Scientist: The target is a DUF7674 family protein from Pseudomonas: MSHSSMPRLESIPAFYEFVRSAFPDIATKANRKYFDEWGDPLPQFEYSWFHSLANALNVQMNRGVAPGNHLPLFTLISDALGDCSAEVRNCIDVSFVENLFWQVPADKAEGYWQQLPDPLKQLYLQFHRRAPA

The starting binder is an antibody Fv: VH: EVQLVQSGAEVKKPGSSVKVSCKASGGNFRRSTISWVRQAPGQGLEWMGVIYLISGLTNYAQKFQGRVTITADESTSTAYMELSSLRSEDTAVYYCARKLPDDPDVDGQIYWGQGTLVTVSS VL: NFMLTQPHSVSESPGKTVTISCTRSSGSIVEYGVQWYQQRPGSAPTTVIYDDDARPSGVPDRFSGSIDSSSNSASLTISGLKTEDEADYYCQSTDYDLRVSVFGGGTKLTVL

Modelled complex:
Amino acid sequence: MSHSSMPRLESIPAFYEFVRSAFPDIATKANRKYFDEWGDPLPQFEYSWFHSLANALNVQMNRGVAPGNHLPLFTLISDALGDCSAEVRNCIDVSFVENLFWQVPADKAEGYWQQLPDPLKQLYLQFHRRAPA
Amino acid sequence: EVQLVQSGAEVKKPGSSVKVSCKASGGNFRRSTISWVRQAPGQGLEWMGVIYLISGLTNYAQKFQGRVTITADESTSTAYMELSSLRSEDTAVYYCARKLPDDPDVDGQIYWGQGTLVTVSS
Amino acid sequence: NFMLTQPHSVSESPGKTVTISCTRSSGSIVEYGVQWYQQRPGSAPTTVIYDDDARPSGVPDRFSGSIDSSSNSASLTISGLKTEDEADYYCQSTDYDLRVSVFGGGTKLTVL
Repeated sequence: MSHSSMPRLESIPAFYEFVRSAFPDIATKANRKYFDEWGDPLPQFEYSWFHSLANALNVQMNRGVAPGNHLPLFTLISDALGDCSAEVRNCIDVSFVENLFWQVPADKAEGYWQQLPDPLKQLYLQFHRRAPA
Repeated sequence: EVQLVQSGAEVKKPGSSVKVSCKASGGNFRRSTISWVRQAPGQGLEWMGVIYLISGLTNYAQKFQGRVTITADESTSTAYMELSSLRSEDTAVYYCARKLPDDPDVDGQIYWGQGTLVTVSS
Repeated sequence: NFMLTQPHSVSESPGKTVTISCTRSSGSIVEYGVQWYQQRPGSAPTTVIYDDDARPSGVPDRFSGSIDSSSNSASLTISGLKTEDEADYYCQSTDYDLRVSVFGGGTKLTVL
């Protein structure tokens, strides 16, 4: 499906609401991680929330959840890079992708890496200089 | 290892205040949440309030609003719960409970202190 | 505020399986993590399940947790029951809007 099926994401709050609506189960886990630490939303909550989303996914990888369960989410985030504001691009790059695979063992990361959409792989490699597996 | 050690039992008169301490060891103290929970004799667990150590935010159950104060001292890794205007129905075992972040390499469970009996009697 | 409703008691024989329910009265149980605590007589509670289905180190894998969104409930399942499992069990969840936590009333498990 082309990018025309996806709303244009001009702001981080809009991106947050879109992801939360589309993937309520993993978004709920990200919320729990954020609010267990902070209690209330701090300024720029939605930006920092994507760090919590990456970490919730890292826990899913470590628990052995199959990559296919989360591939639609990675695809949605990758598609957002094609038509988004600079602030949303920065959020995907720095808040989400930079923190993906953090402290995930190589054998648990491998399947997720192989299926990760290429635009997200490129962002990851630009920062980390190596694949997680 | 994560461990919570609470102050000893106290006997208090009605109208007074009590301050219970909870010393935490293990893990990053600042990246944790400390809750206080009480249990009256023969009764269930009752949540009193929480402190989020990294932000300093506190929140209290409505029943205790205005009577309870939860604080922490990072330099000693100790949290405190103070309950004022004590009544006989405040007689209970008071527990602290600590939640660590649930990261891939950290057990993010809730750890409990041993409990502190507070008896309020005339 | 919401309530968490647990059965007052459950019993089952050693080696069998028991399930303890925890039903949330309002708001979605899926939105916040559900914890399960075990409390033996005279002892402090200990955590057997956190974040719906996560098991702390040292808790046997015969303890499991689950969420059922259609019934707005959580469940603690203990298989291969042992006499040492006899205890009170409490569920706990959070009201995200009010930022308070609520405990269920507790369930006494008897292993006969």

Where do they meet?

Colleague: Mainly along target R32 to D40, where a helix runs into a loop, with further contacts around target N62, R63 and Q103. Binder residues are marked heavy or light, and numbering is sequential along each chain. Every structure and outcome here is a computed view of the interface, not a laboratory measurement.

Scientist: Light D52 forms a salt bridge with target R32. Is it true that light D52S is predicted to bind more poorly than the start?

Colleague: Yes, so the start remains the incumbent, our best design so far. The variant has no reliable pose to inspect, but serine has no charge to offer the arginine, which may explain the loss.

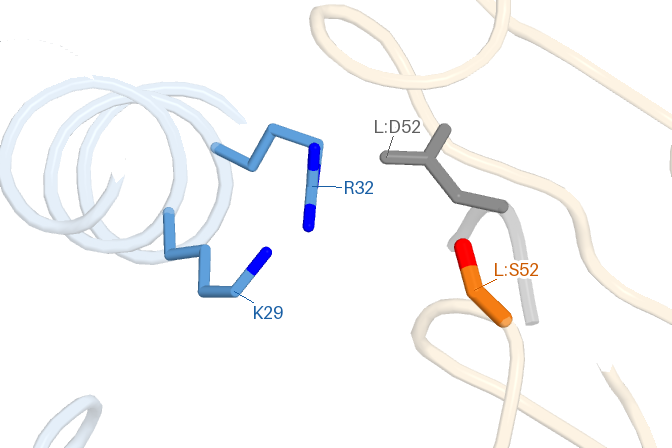
Light D52S beside target K29 and R32, with the old side chain gray, the new one orange and target residues blue. Throughout, dashed lines are the polar contacts of just the one model drawn; only those that persist from model to model count as bonds in the text.

Scientist: Heavy Y52 rests against target D36, W38 and G39, while heavy D103 grazes target K33. Is predicted binding better after heavy Y52R + D103T?

Colleague: No, it's worse, and the placement is uncertain. Arginine may be a poor replacement for a ring lying against the helix end, though either substitution could be responsible.

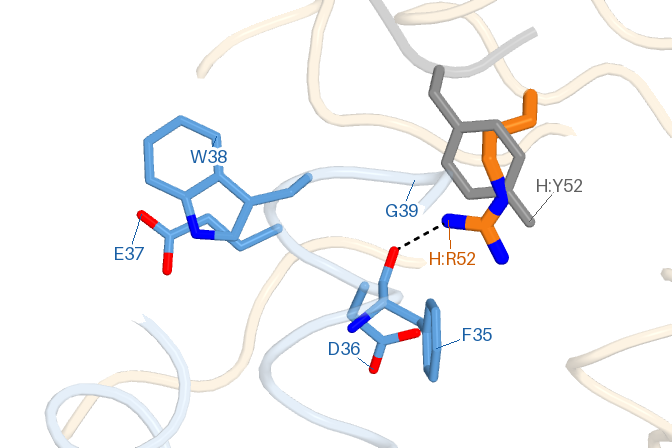
Heavy Y52R with target F35 through G39.

Scientist: Heavy S55 only brushes target W38, and light R99 lies against target D40 in a salt bridge. What happens with heavy S55N + light R99K?

Colleague: Predicted binding improves greatly, and this becomes the incumbent. Heavy N55 hydrogen-bonds to the backbone of target W38, and light K99 keeps the salt bridge. Heavy Y52 also gains contact with target E37, and light Y96 with target D36. Asparagine plausibly reaches a backbone group that serine cannot, but this step doesn't separate the two substitutions.

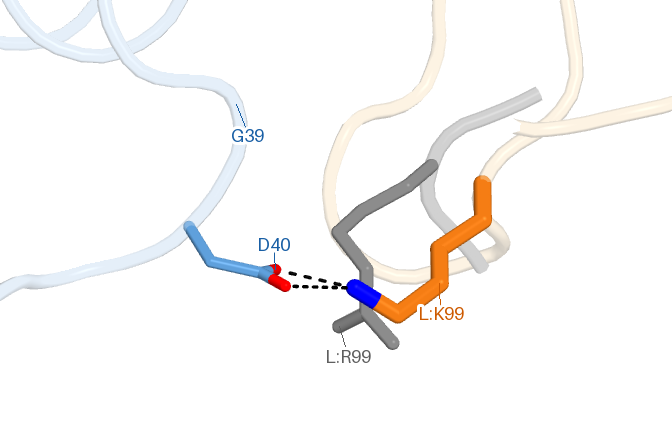
Light R99K with target G39 and D40.

Scientist: Heavy P104 sits against target N58, V59 and Q103, with a backbone hydrogen bond to target N62. Is heavy P104V modelled as tighter or looser?

Colleague: Neither, so proline stays. Valine merely skims target W102 and Q103. The contacts don't explain why giving up so much costs so little.

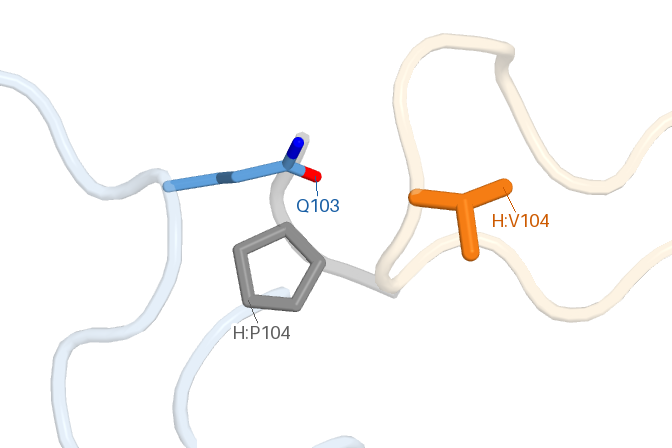
Heavy P104V near target Q103, with the old binder laid onto the new pose.

Scientist: Heavy N55 has that hydrogen bond to the target W38 backbone. Is heavy N55Y favourable or unfavourable?

Colleague: Strongly unfavourable in the prediction. Tyrosine leans on target W38 and L42 but lacks the hydrogen bond. Heavy P101 gains contact with target E37, and light Y96 with target R32, yet the added packing apparently cannot replace that bond. Asparagine stays.

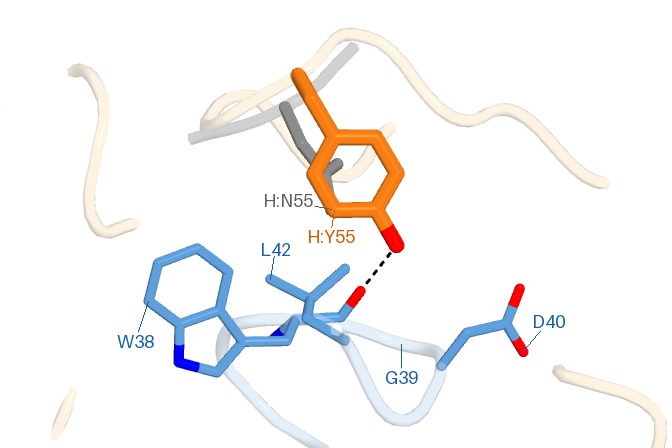
Heavy N55Y with target W38, G39, D40 and L42.

Scientist: Light G33 hardly reaches target R32, and light A54 hardly reaches target R63. Should I expect light G33D + A54Y to bind more poorly than the incumbent?

Colleague: Yes, far more poorly by prediction, with no dependable pose. Both substitutions enlarge small residues, so crowding is possible, but I can't assign it to either.

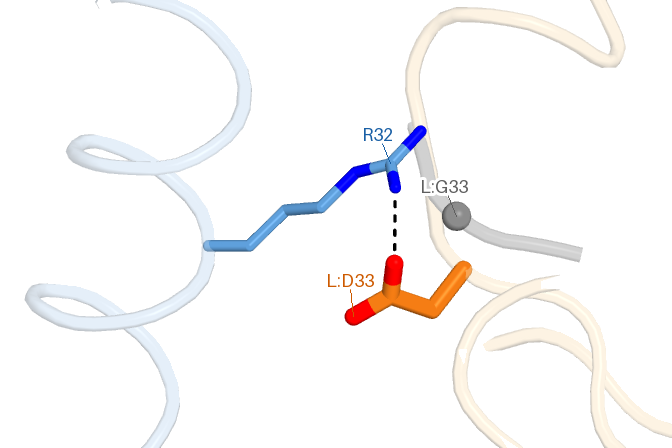
Light G33D with target R32.

Scientist: Heavy D102 has a backbone hydrogen bond to target K33 and a salt bridge with target R63. Light D52 pairs with target R32. Does heavy D102E + light D52I improve predicted binding?

Colleague: No, it's worse. Heavy E102 keeps the bridge and touches target V59 but loses the hydrogen bond, while light I52 only grazes target R32. New contacts elsewhere, including a hydrogen bond from heavy T33 to the target D36 backbone, don't compensate. Losing the light D52 charge probably contributes, since serine there also fares worse.

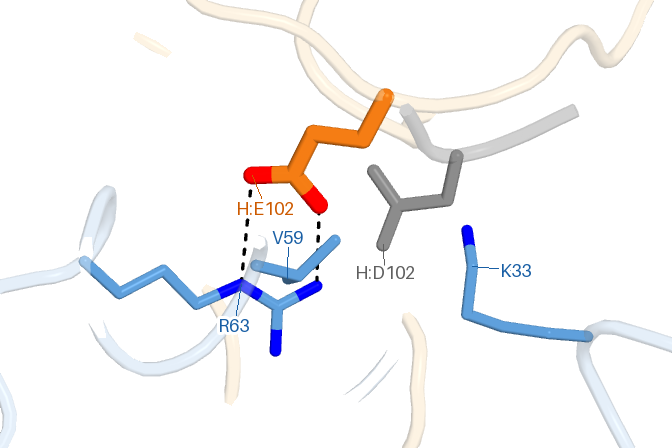
Heavy D102E with target K33, V59 and R63.

Scientist: Light K99 forms a salt bridge with target D40. What happens when the binder carries light K99Y?

Colleague: Predicted binding deteriorates sharply, and no trustworthy pose emerges. Arginine and lysine both pair with that aspartate, so this position likely needs a positive charge. The incumbent stands.

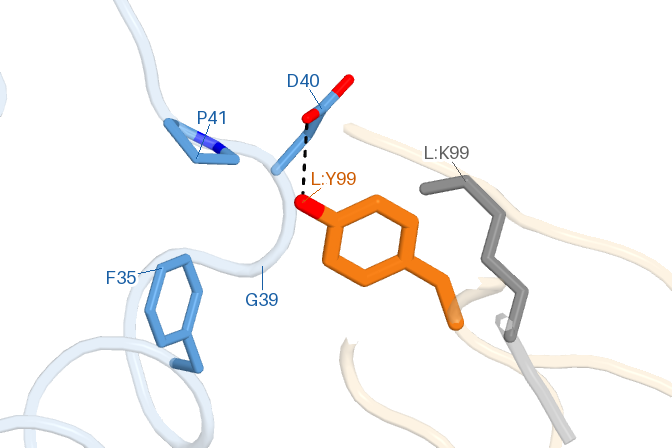
Light K99Y with target F35, G39, D40 and P41.

Scientist: In the incumbent, light D51 forms a salt bridge with target R32. Is light D51E expected to be tighter or looser?

Colleague: Much looser in the model, so aspartate stays. Glutamate pairs with target K33 instead and comes close to target D36. The extra methylene seems to carry the charge away from its partner and toward a repelling acid.

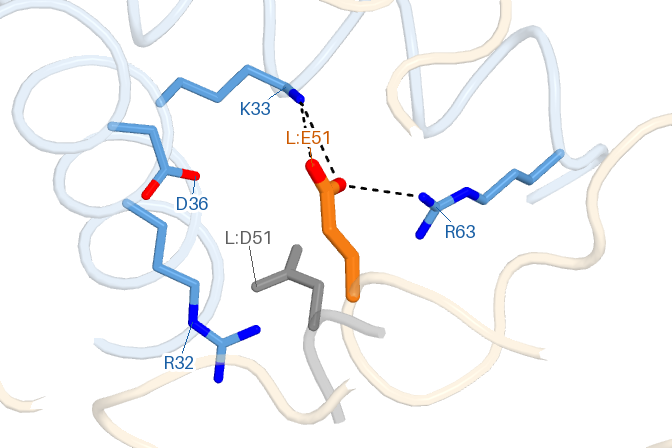
Light D51E with target R32, K33, D36 and R63.

Scientist: Heavy T33 makes only glancing contact with target D36. Is heavy T33N favourable or unfavourable?

Colleague: It is predicted to be strongly favourable and becomes the incumbent. Heavy N33 hydrogen-bonds to the target D36 backbone, and light E31 gains a backbone hydrogen bond to target R32. Heavy Y52 loses contact with target E37, as does light Y96 with target D36. The longer amide probably reaches the backbone more comfortably than threonine's hydroxyl.

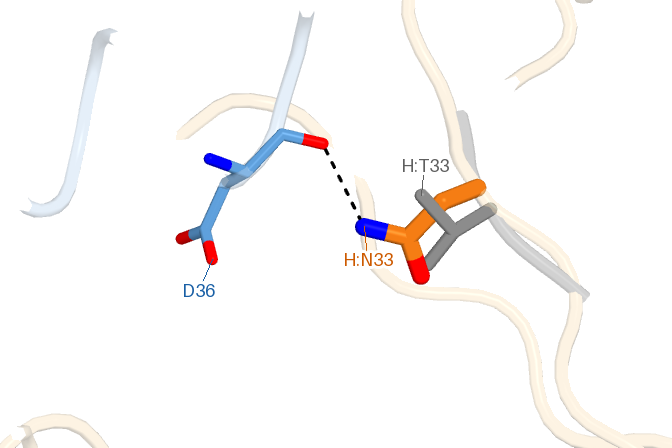
Heavy T33N with target D36.

Scientist: Heavy D103 now hydrogen-bonds to the target's own N55 and rests on target W102. Light Y32 skims target R32. Is predicted binding better after heavy D103L + light Y32F?

Colleague: It's about unchanged, and neither is carried forward. Leucine lies against target N55, and phenylalanine still skims target R32. The polar groups removed may matter little, unless opposing effects cancel.

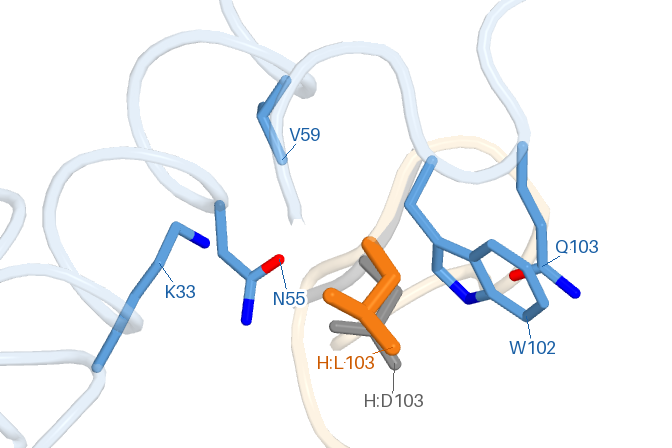
Heavy D103L with target K33, N55, V59, W102 and Q103.

Scientist: Heavy N55 bonds to the target W38 backbone, and light D51 pairs with target R32. Is it true that heavy N55I + light D51L weakens predicted binding?

Colleague: Yes, greatly, and the pose is unresolved. These hydrocarbon side chains can supply neither the hydrogen bond nor the salt bridge, so either loss could matter. The incumbent holds.

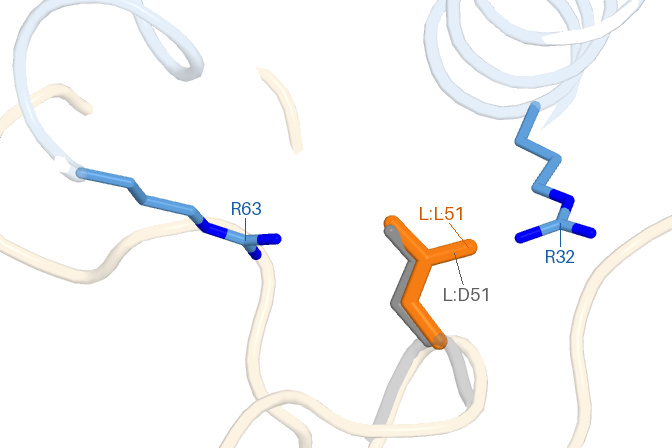
Light D51L near target R32 and R63, with the variant laid onto the earlier design's pose.

Scientist: Heavy P101 has no consistent target contact. What happens with heavy P101T?

Colleague: Predicted binding improves, giving a new incumbent. Threonine nestles against target D36 and E37 and hydrogen-bonds to the latter. Salt bridges appear between heavy D107 and target K33, and between light D51 and target R63. Meanwhile heavy D102 loses its bonds to target K33 and R63, and heavy D103 its hydrogen bond to target N55. Threonine can donate hydrogen bonds, unlike proline, and may also let CDR-H3 settle differently.

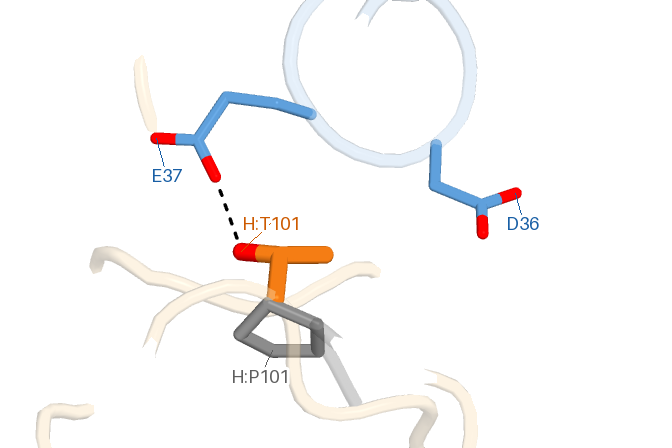
Heavy P101T with target D36 and E37.

Scientist: Heavy N55 still bonds to the target W38 backbone, and light V30 has a backbone hydrogen bond to target R32. Is heavy N55Y + light V30K modelled as tighter or looser?

Colleague: Neither; predicted affinity roughly matches the incumbent, which stays. This time tyrosine keeps the hydrogen bond while touching target W38 and L42. Light K30 retains its backbone bond and adds a salt bridge with target D25. Heavy D107 also meets target V59, and light Y96 meets target R32. The preserved bond may explain the contrast with heavy N55Y alone, but the lysine or the intervening substitutions could also compensate.

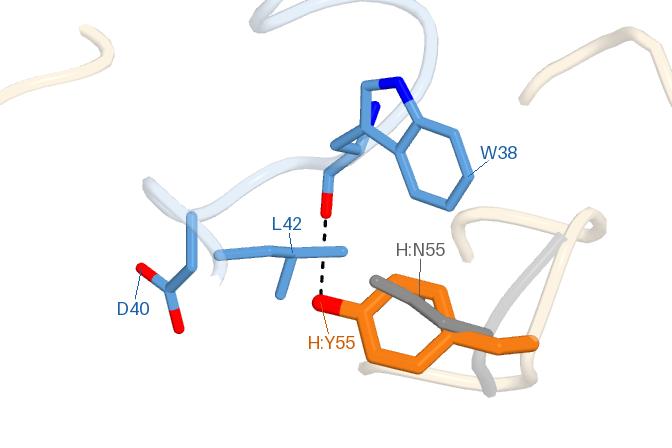
Heavy N55Y with target W38, D40 and L42.

Scientist: Which design comes out best overall?

Colleague: The one carrying heavy T33N + S55N + P101T with light R99K. Its interface is confidently modelled, and it is predicted to bind far better than the start: VH: EVQLVQSGAEVKKPGSSVKVSCKASGGNFRRSNISWVRQAPGQGLEWMGVIYLINGLTNYAQKFQGRVTITADESTSTAYMELSSLRSEDTAVYYCARKLTDDPDVDGQIYWGQGTLVTVSS VL: NFMLTQPHSVSESPGKTVTISCTRSSGSIVEYGVQWYQQRPGSAPTTVIYDDDARPSGVPDRFSGSIDSSSNSASLTISGLKTEDEADYYCQSTDYDLKVSVFGGGTKLTVL

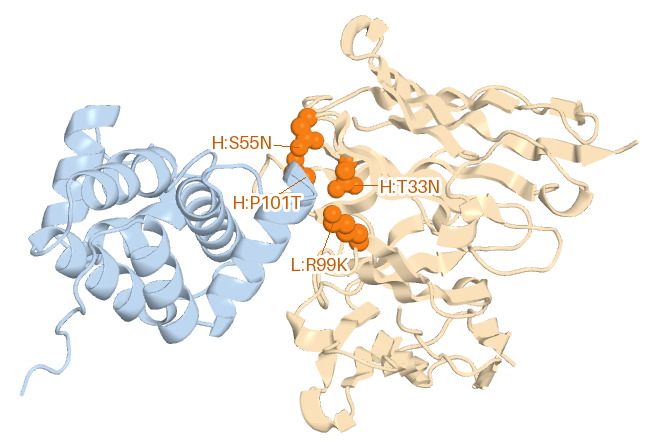
The whole final complex, with the target pale blue, the binder pale orange and side chains that differ from the start as orange spheres.

Scientist: So what does this target want from a binder?

Colleague: The predictions favour compact hydrogen-bonding side chains around the helix end: asparagines at heavy 33 and 55 for the backbone of target D36 and W38, and threonine at heavy 101 for target E37. Heavy Y52, I54 and L57 provide packing along target D36 to D40, and light Y96 covers target F35.

They also favour matched charges. Heavy R31, heavy K99 and light K99 meet target E37, D36 and D40 respectively, while light D51, light D52 and heavy D107 face the basic patch of target R32, K33 and R63. Heavy 103 and 104 look more tolerant.

They argue against removing the charge at light 52 or 99, lengthening the acid at light 51, or trading the hydrogen bond at heavy 55 for bulk. Less certainly, because the evidence comes from paired substitutions, they discourage replacing heavy Y52 or enlarging light G33 and A54.